The target is UmuD, a bacterial protein of the SOS response to DNA damage. The site considered here is a stretch of β-strands and neighbouring loops, with a mix of aromatic, aliphatic and charged side chains.

Target sequence: MSQRGGKREGAGRPPGGGKYGLEPTKAIRIPISRLSEIHALLEKGPKTYKLPLYSSRVQAGFPSPGDDYIEHYLDLNQQLIKHPAATFILTATGDSMIDAGIHTGDLLIVDKSLEAQHGKIVIAALNGELTVKRLSKIGDRVQLLPENPKYKPIDITDGQDLVIWGVVTYVIHMPS

Starting design, a helical minibinder of 69 residues: RGPMDEFRERIEGMSDEEAAEALRAEMHKHMGDPSKLSDESLQNWAALFRGEAPGNPAAEAVLEEILAR

Predicted starting complex, target first:
């Protein structure tokens, strides 16, 4: 007693139709204590700390009659950290960079992925010692420049190992 | 490409222990004899390399050994 040969039992499964539409999914096991965190990530994306950036008032002496408004929201991590996997933080010590606005205790955001060009403030190793200086490359002359008249430029000559480990992109100063 | 990009690619996929030993070797290559460096310089070297093996306890142990000289 044969019912029917080789007939299609129905159309193939239509594409999509789940909560995530046509996006493919895969089951994973996660700790129960992390479920709300995972759901929030899927609904809202990664957690961010967006702070309001207000428009500045006109600085020409005119009163600004309560027209401060939010220009946009700014997350400092997103603003300051362009390459998170290549970024680290040092605490500045000493006073060799004070004329560049870097004081002892300041945080230096350093990006290891950036090419060190002339005029950049860099983290450099000279003979195994790490230092913060301004890089000068003019013609064949390479120097590490302090930003303080008390200190002398450091000329990089034949036989010296100069390695640039990163570019300082931001200085975070906590006022006293 | 910075000097750390090749190192980062080299340790990709290594176990925690393998990455920690690669990190030790890489640090000694660049900083030389730790006994000749200031404490401040060692702290800066450790900060620089700590970011290359995040969440790796074996790498943290290597960093602490180097800081202790």
């Amino acid at each position: 007693m044969s019912q029917r040969g080789g007939k299609r039992e129905g159309a193939g499964r239509p594409p999509g139709g789940g909560k995530y539409g046509l996006e493919p999914t895969k089951a994973i096991r996660i700790p129960i204590s992390r479920l709300s965190e995972i759901h929030a990530l899927l609904e809202k994306g990664p957690k961010t700390y967006k702070l309001p950036l207000y428009s500045s008032r006109v600085q020409a002496g005119f009163p600004s009659p309560g027209d401060d408004y939010i220009e946009h929201y700014l997350d400092l991590n997103q603003q300051l950290i362009k390459h998170p996997a290549a970024t680290f933080i040092l605490t500045a010590t000493g006073d060799s960079m004070i004329d560049a606005g870097i004081h002892t205790g300041d945080l230096l955001i350093v990006d290891k992925s950036l090419e060190a060009q002339h005029g950049k403030i860099v983290i450099a190793a000279l003979n195994g010692e790490l230092t913060v200086k301004r890089l000068s490359k003019i013609g064949d002359r390479v120097q590490l420049l302090p930003e303080n008249p008390k200190y002398k430029p450091i000329d990089i000559t034949d036989g010296q190992d100069l390695v640039i480990w990163g570019v300082v992109t931001y200085v975070i100063h906590m006022p006293s | 490409r910075g000097p750390m990009d090749e190192f980062r690619e080299r340790i990709e996929g290594m176990s925690d222990e393998e990455a920690a030993e690669a990190l030790r070797a890489e640090m000694h290559k660049h900083m030389g004899d730790p006994s000749k460096l200031s404490d401040e310089s060692l702290q800066n070297w450790a900060a620089l390399f700590r970011g290359e093996a995040p969440g790796n306890p074996a790498a943290e142990a290597v960093l602490e050994e180097i800081l202790a000289r």

All structures here are computed rather than measured, as is every verdict on whether a change raises, lowers or preserves binding.

At the start, binder helix 3 lies along the site. Its Trp45 rests against target Ala125, Gly128, Leu130 and Trp165, and its Leu48 against target Phe88 and Trp165. Binder Pro3, Met4, His30 and Phe49 also gather around target Trp165. Each candidate is made from the working design, the best one so far, and compared with it.

We begin with His30→Tyr and Leu37→Lys, which give a binder predicted to be tighter than the starting design. His30 touches only target Trp165, whereas the longer tyrosine also reaches Val163. Leu37, in a loop, leans on target Glu129 without answering its charge. Lysine forms a salt bridge there and a hydrogen bond to the backbone of target Gly128. Binder Asn44 also gains a hydrogen bond to the backbone of target Thr91. Either replacement could contribute, and both enter the working design.

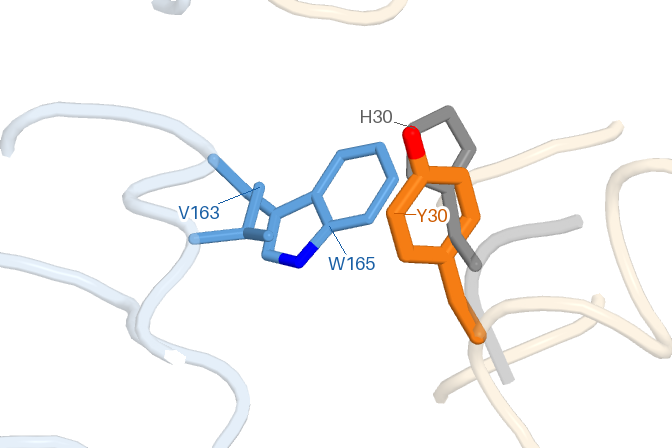
His30→Tyr beside target Val163 and Trp165, with the old side chain in gray, the new one in orange and the target residues in blue. Dashes in these pictures mark polar contacts in a single prediction; the text follows the consensus of the predictions, so the two can differ.

The next candidate, Tyr30→Ile with Trp45→Leu, is expected to bind far more loosely than the working design. No reliable bound arrangement emerges, so we can reason only from what is removed. The indole of Trp45 spans target Ala125, Leu130 and Trp165 and hydrogen-bonds to the Gly128 backbone. Leucine is smaller and has no side-chain donor, while isoleucine removes the ring at position 30. Neither is kept.

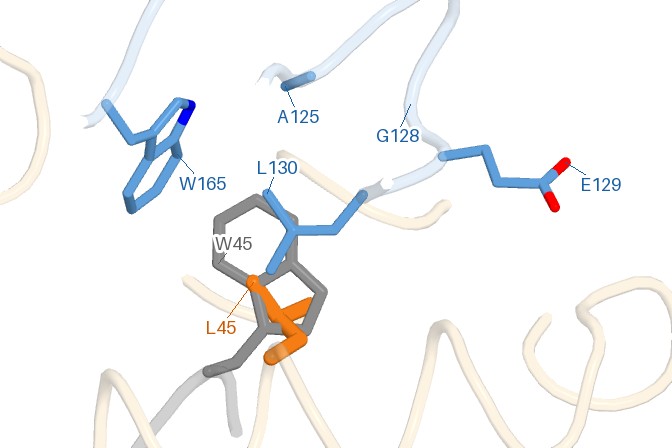
Trp45→Leu among target Ala125, Gly128, Glu129, Leu130 and Trp165.

With Met4→Phe, Tyr30→Trp and Trp45→Phe, the bond with the target is predicted to be much weaker than in the working design. All three original residues touch target Trp165, and the variant cannot be placed with confidence. Supplying aromatic rings appears not to be enough: larger residues at 4 and 30 may crowd the site, and phenylalanine at 45 lacks the indole NH. The working design stands.

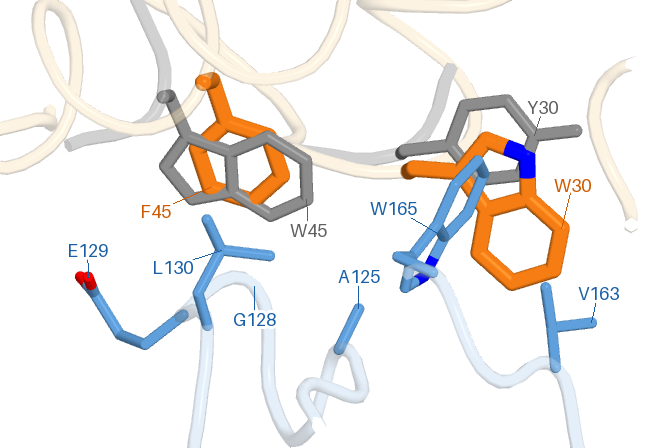
Trp45→Phe and Tyr30→Trp, with target residues including Gly128, Leu130, Val163 and Trp165.

Ala47→Val together with Glu52→Asp is predicted to make the binder far looser. In the working design, Ala47 just grazes target Phe88, Ile89 and Leu90, and Glu52 forms a salt bridge with target Lys112. The variant has no dependable pose to inspect. Valine and aspartate both suit a helix less well than the residues they replace, so helix 3 may suffer. Both are set aside.

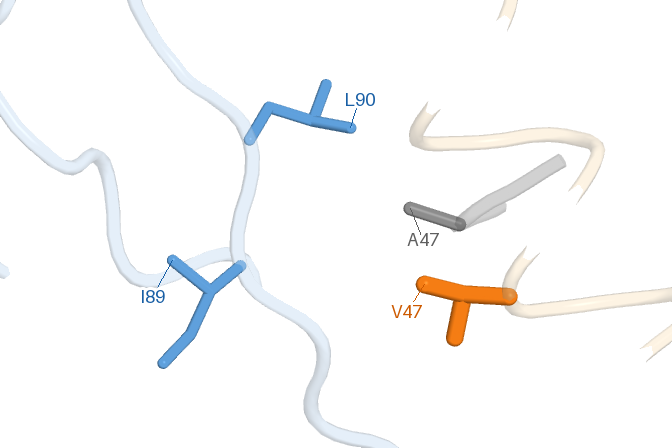
Ala47→Val, laid onto the earlier design's pose, near target Ile89 and Leu90.

Now consider Glu40→Ala, Asn44→Leu and Ala47→Ile, a candidate that is modelled as looser than the working design. Leu44 packs against target Leu90 and Leu130, and Ile47 against Phe88. However, position 40 no longer meets target Thr93, and position 44 gives up its hydrogen bond to Thr91. Binder Lys37 also loses its salt bridge and hydrogen bond, although binder Ser41 gains a bond to the target Leu130 backbone. The added packing seems not to repay these losses, and the candidate is dropped.

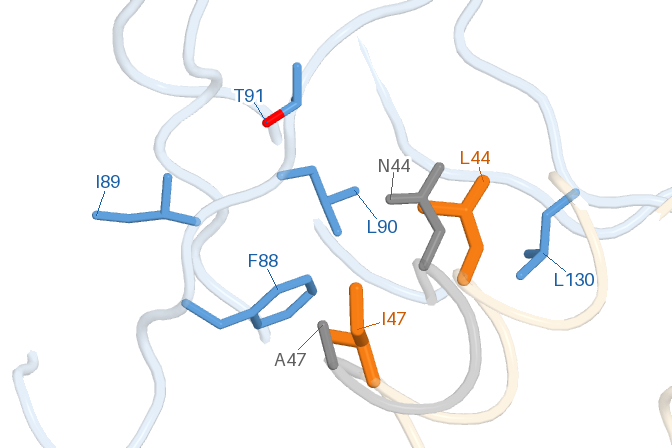
Asn44→Leu and Ala47→Ile beside target Phe88, Ile89, Leu90, Thr91 and Leu130.

In the Ala59→Leu variant, binding is predicted to be far weaker. Ala59 lies in helix 4 and has no lasting contact with the target, yet the variant yields no trustworthy complex. Interface contacts do not explain this; perhaps the larger side chain disturbs the binder's own fold. Alanine stays.

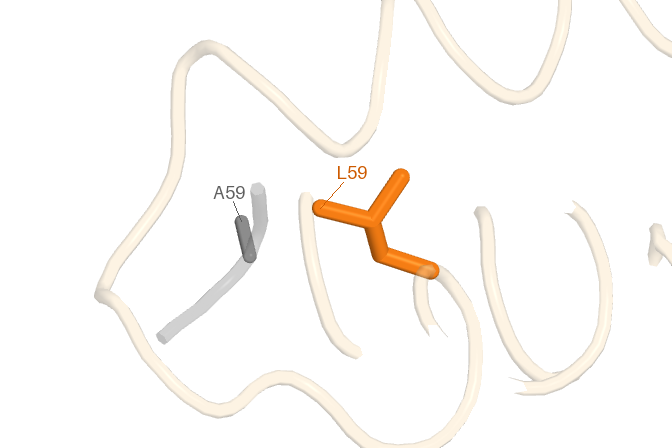
Ala59→Leu, laid onto the earlier design's pose, with no target residue close enough to draw.

Glu12→Asp leaves predicted binding on par with the working design. This helix 1 position does not engage the target with either residue, and the replacement shortens the side chain while preserving its charge. The working design keeps Glu12.

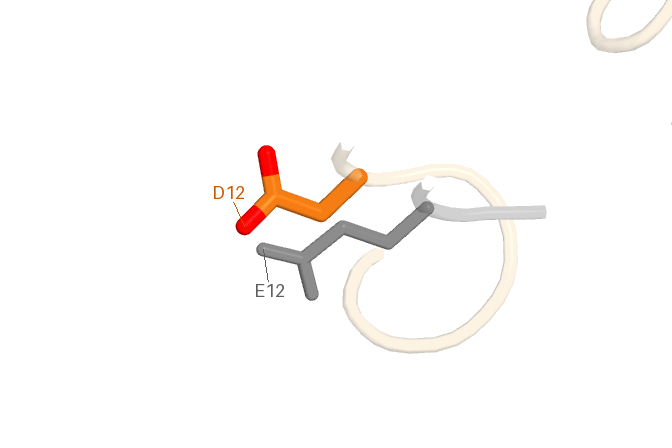
Glu12→Asp, with no target residue near enough to appear.

A candidate bearing Tyr30→Ser, Lys37→Thr and Asn44→Ile is predicted to be looser than the working design. Ser30 only brushes target Gly128 and Trp165, and the short, neutral Thr37 cannot form the salt bridge to Glu129. Ile44 packs against target Leu90 and Leu130 but loses the bond to Thr91. Nearby hydrogen bonds rearrange, with binder Ser38 taking over from Ser41 at target Glu129. Again extra hydrophobic contact at 44 comes with losses elsewhere, so blame cannot be assigned singly. None of these is adopted.

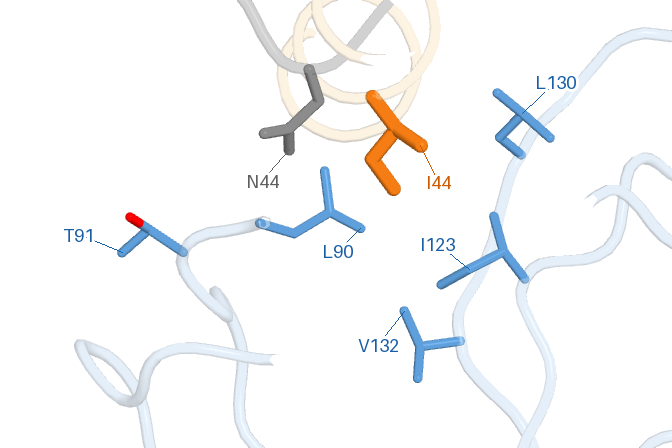
Asn44→Ile with target Leu90, Thr91, Ile123, Leu130 and Val132.

With Pro3→Ala, Asn44→Met and Trp45→Asn, the computed bond with the target is much weaker. No convincing bound structure results. The replacements remove the proline ring from target Val163 and Trp165, the amide from beside Thr91, and the indole from the middle of the site. A small polar asparagine is plausibly a poor cover for that nonpolar surface. The working design is unchanged.

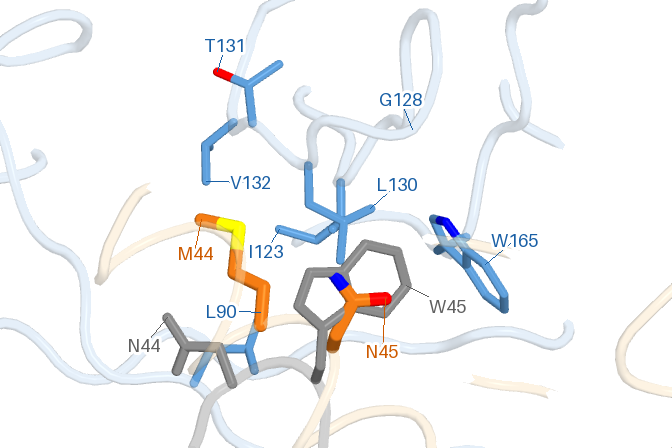
Asn44→Met and Trp45→Asn, with target residues including Leu90, Gly128, Leu130 and Trp165.

Tyr30→Asn paired with Trp45→Val gives a binder that is expected to be far looser. Both aromatic contacts with target Trp165 are stripped away, the binder's placement becomes uncertain, and the pair is rejected. Every candidate so far that replaces Trp45 has fared this way. That suggests an anchoring role, although each also carries other replacements.

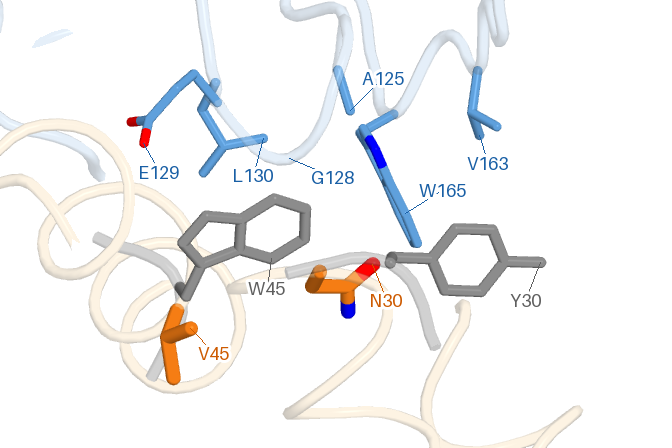
Trp45→Val and Tyr30→Asn, laid onto the earlier design's pose, near target Ala125, Gly128, Leu130, Val163 and Trp165.

Next come Asn44→Gln, Gly51→Ala and Ala53→Met, which together are predicted to tighten binding. Gly51 has no stable target contact, but the methyl group of Ala51 meets target Phe88, and alanine generally steadies a helix better than glycine. Gln44 stays polar, trading the contacts with target Leu90 and Thr91 for a light touch on Thr93 and Leu130. Met53, in a loop, stays off the target, while binder Glu52 gains packing against Trp165. Ala51 is an attractive explanation, but it is not tested alone. All three join the working design.

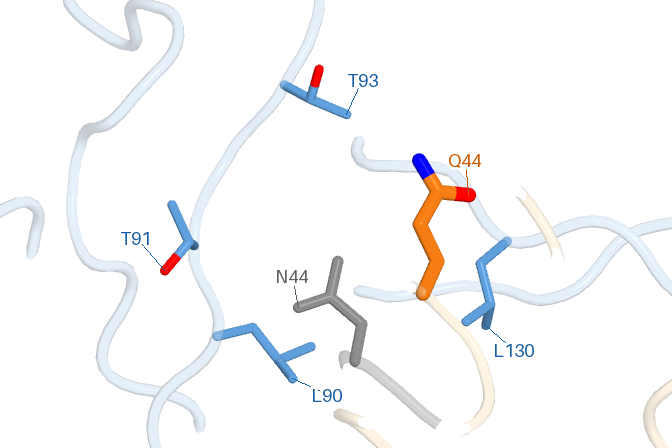
Asn44→Gln beside target Leu90, Thr91, Thr93 and Leu130.

In the Arg8→Ile variant, the bond with the target is predicted to be stronger than in this new working design. Arg8, in helix 1, holds a positive charge close to target Lys112. Isoleucine makes no persistent target contact, so the gain most plausibly comes from relieving repulsion. A replacement can thus help without touching the target itself. Ile8 is carried forward.

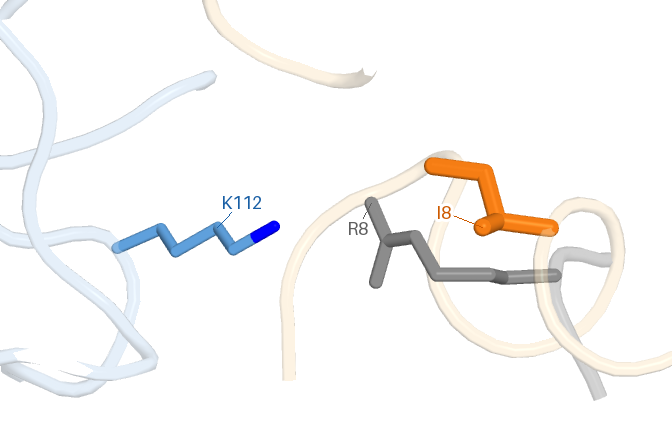
Arg8→Ile near target Lys112.

At the N-terminus, Arg1→Met, Gly2→Ser and Pro3→Leu are expected to make the binder much looser. Position 1 loses a faint contact with target Lys112, while Ser2 settles more closely against that lysine. Leu3, though hydrophobic, fails to hold the contacts that Pro3 makes with target Val163 and Trp165. Proline's rigid ring may be what positions this loop. The original terminus is retained.

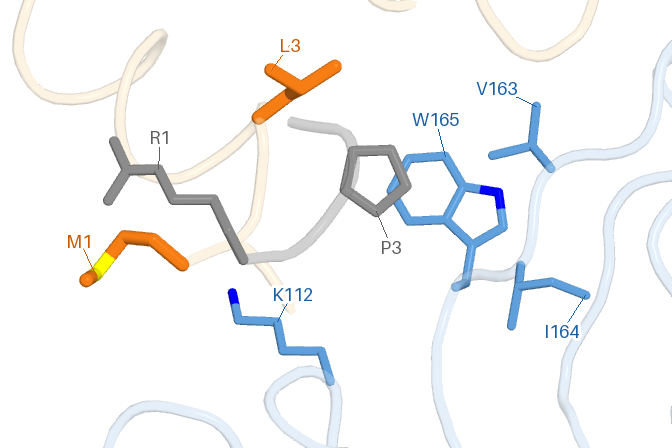
Pro3→Leu and Arg1→Met with target Lys112, Val163, Ile164 and Trp165.

Lys37→Leu, which restores the starting residue, is modelled as far looser than the working design. The salt bridge to target Glu129 and the hydrogen bond to the Gly128 backbone both disappear, and leucine merely skims those residues. This single replacement isolates the value of Lys37, whose ammonium group appears well matched to a carboxylate and a backbone carbonyl. Lysine remains.

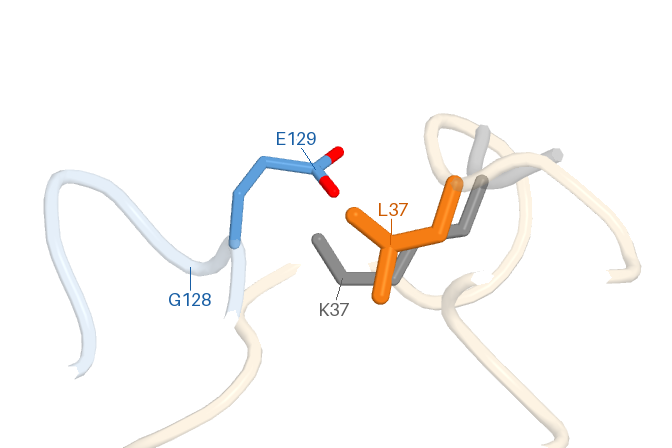
Lys37→Leu beside target Gly128 and Glu129.

With Arg1→Trp, binding is expected to be about as strong as in the working design. Arginine hardly reaches target Lys112, whereas tryptophan lies against Ala85, Ala86, Lys112 and Ser113. The added contact brings no clear benefit, possibly because a mobile chain end is costly to pin down. Arg1 stays.

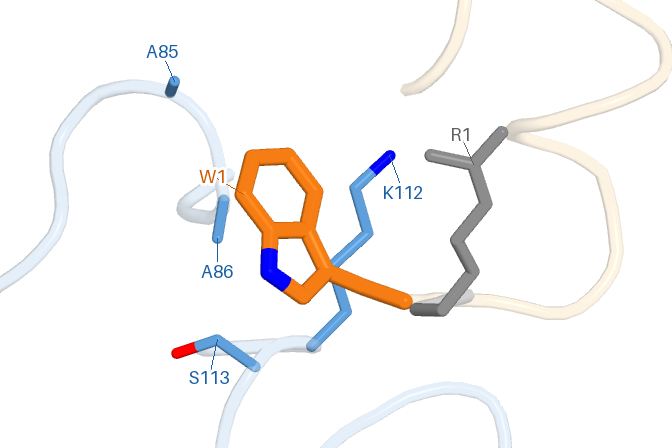
Arg1→Trp with target Ala85, Ala86, Lys112 and Ser113.

Glu52→Leu yields a binder that is predicted to be tighter. Glutamate forms a salt bridge with target Lys112 and also lies against Trp165. Leucine gives up the bridge and packs against both Phe88 and Trp165. Beside these aromatic rings, burying a nonpolar side chain is presumably worth more than the ion pair. Compare position 37, where trading a salt bridge for leucine has the opposite predicted effect: the surroundings matter. Leu52 enters the working design.

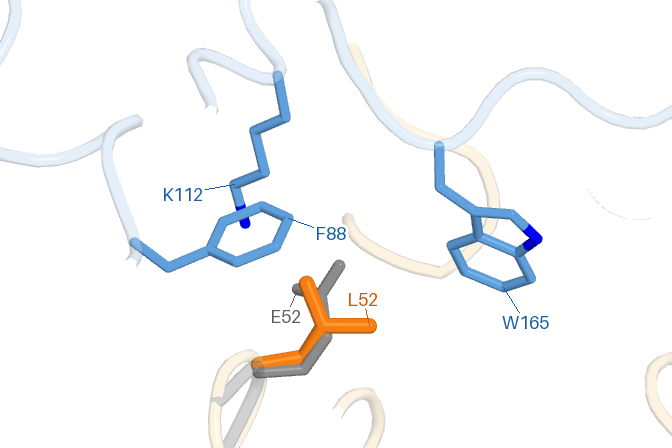
Glu52→Leu among target Phe88, Lys112 and Trp165.

The combination of Gly2→Ser, Leu48→Val and Leu52→Tyr is expected to loosen binding. Val48 keeps the same target partners, Phe88, Leu130 and Trp165, but may fill the space less well. Tyr52 touches target Lys112 and Trp165 and hydrogen-bonds to the Trp165 backbone, yet leaves Phe88. Ser2 has no steady partner. Elsewhere, binder Pro3 loses target Trp165, binder Tyr30 loses Val163, and binder Asp5 loses a salt bridge with Lys112, which suggests a shift in the overall fit. These replacements are discarded.

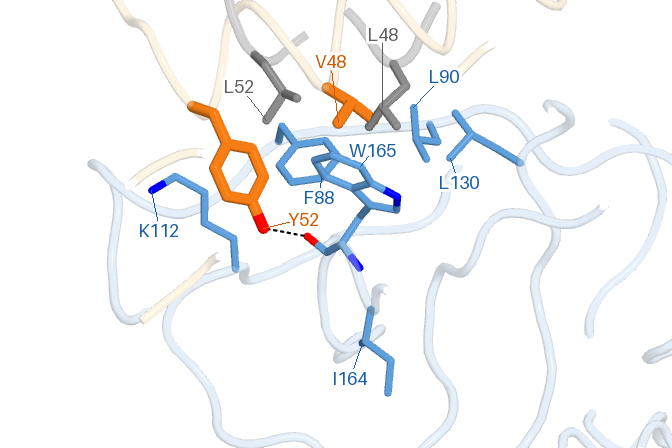
Leu48→Val and Leu52→Tyr, with target residues including Phe88, Lys112, Leu130 and Trp165.

The best design overall therefore carries Arg8→Ile, His30→Tyr, Leu37→Lys, Asn44→Gln, Gly51→Ala, Glu52→Leu and Ala53→Met. It is predicted to bind far better than the starting design, and its interface is modelled with confidence.

Final sequence: RGPMDEFIERIEGMSDEEAAEALRAEMHKYMGDPSKKSDESLQQWAALFRALMPGNPAAEAVLEEILAR

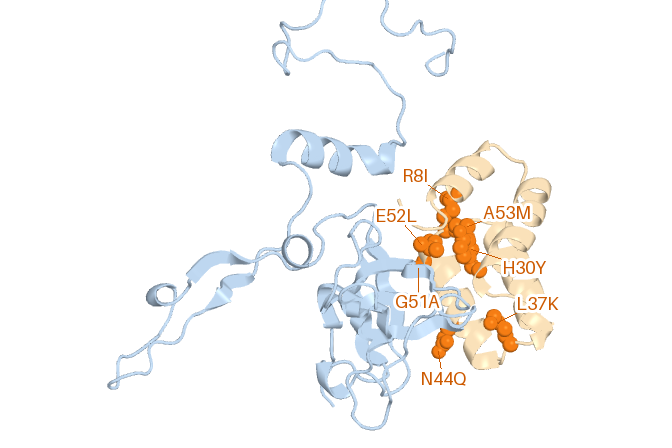
The whole final complex, with the target in pale blue, the binder in pale orange and the side chains that differ from the start as orange spheres.

For this target, the predictions favor a binder that covers the nonpolar surface formed by Phe88, Leu130, Val163 and Trp165. At the centre they favor tryptophan at binder position 45, which both packs and hydrogen-bonds to the target Gly128 backbone. Binder Pro3, Met4 and Tyr30 enclose target Trp165, while Leu48, a small Ala51 and Leu52 extend the cover over Phe88. Of these, only the leucine at 52 is supported by a replacement made alone.

At the rim, the predictions favor lysine at binder position 37 facing target Glu129, and an uncharged residue in place of arginine at 8, near target Lys112. The final model also has polar partners at binder Asp5, Ser41 and Gln44, for target Lys112, Glu129 and Thr93 respectively. The predictions disfavor leucine at 37 or at 59, and combinations that replace Trp45 or Pro3, shrink Tyr30 or Leu48, make position 44 hydrophobic, or put a β-branched residue at 47.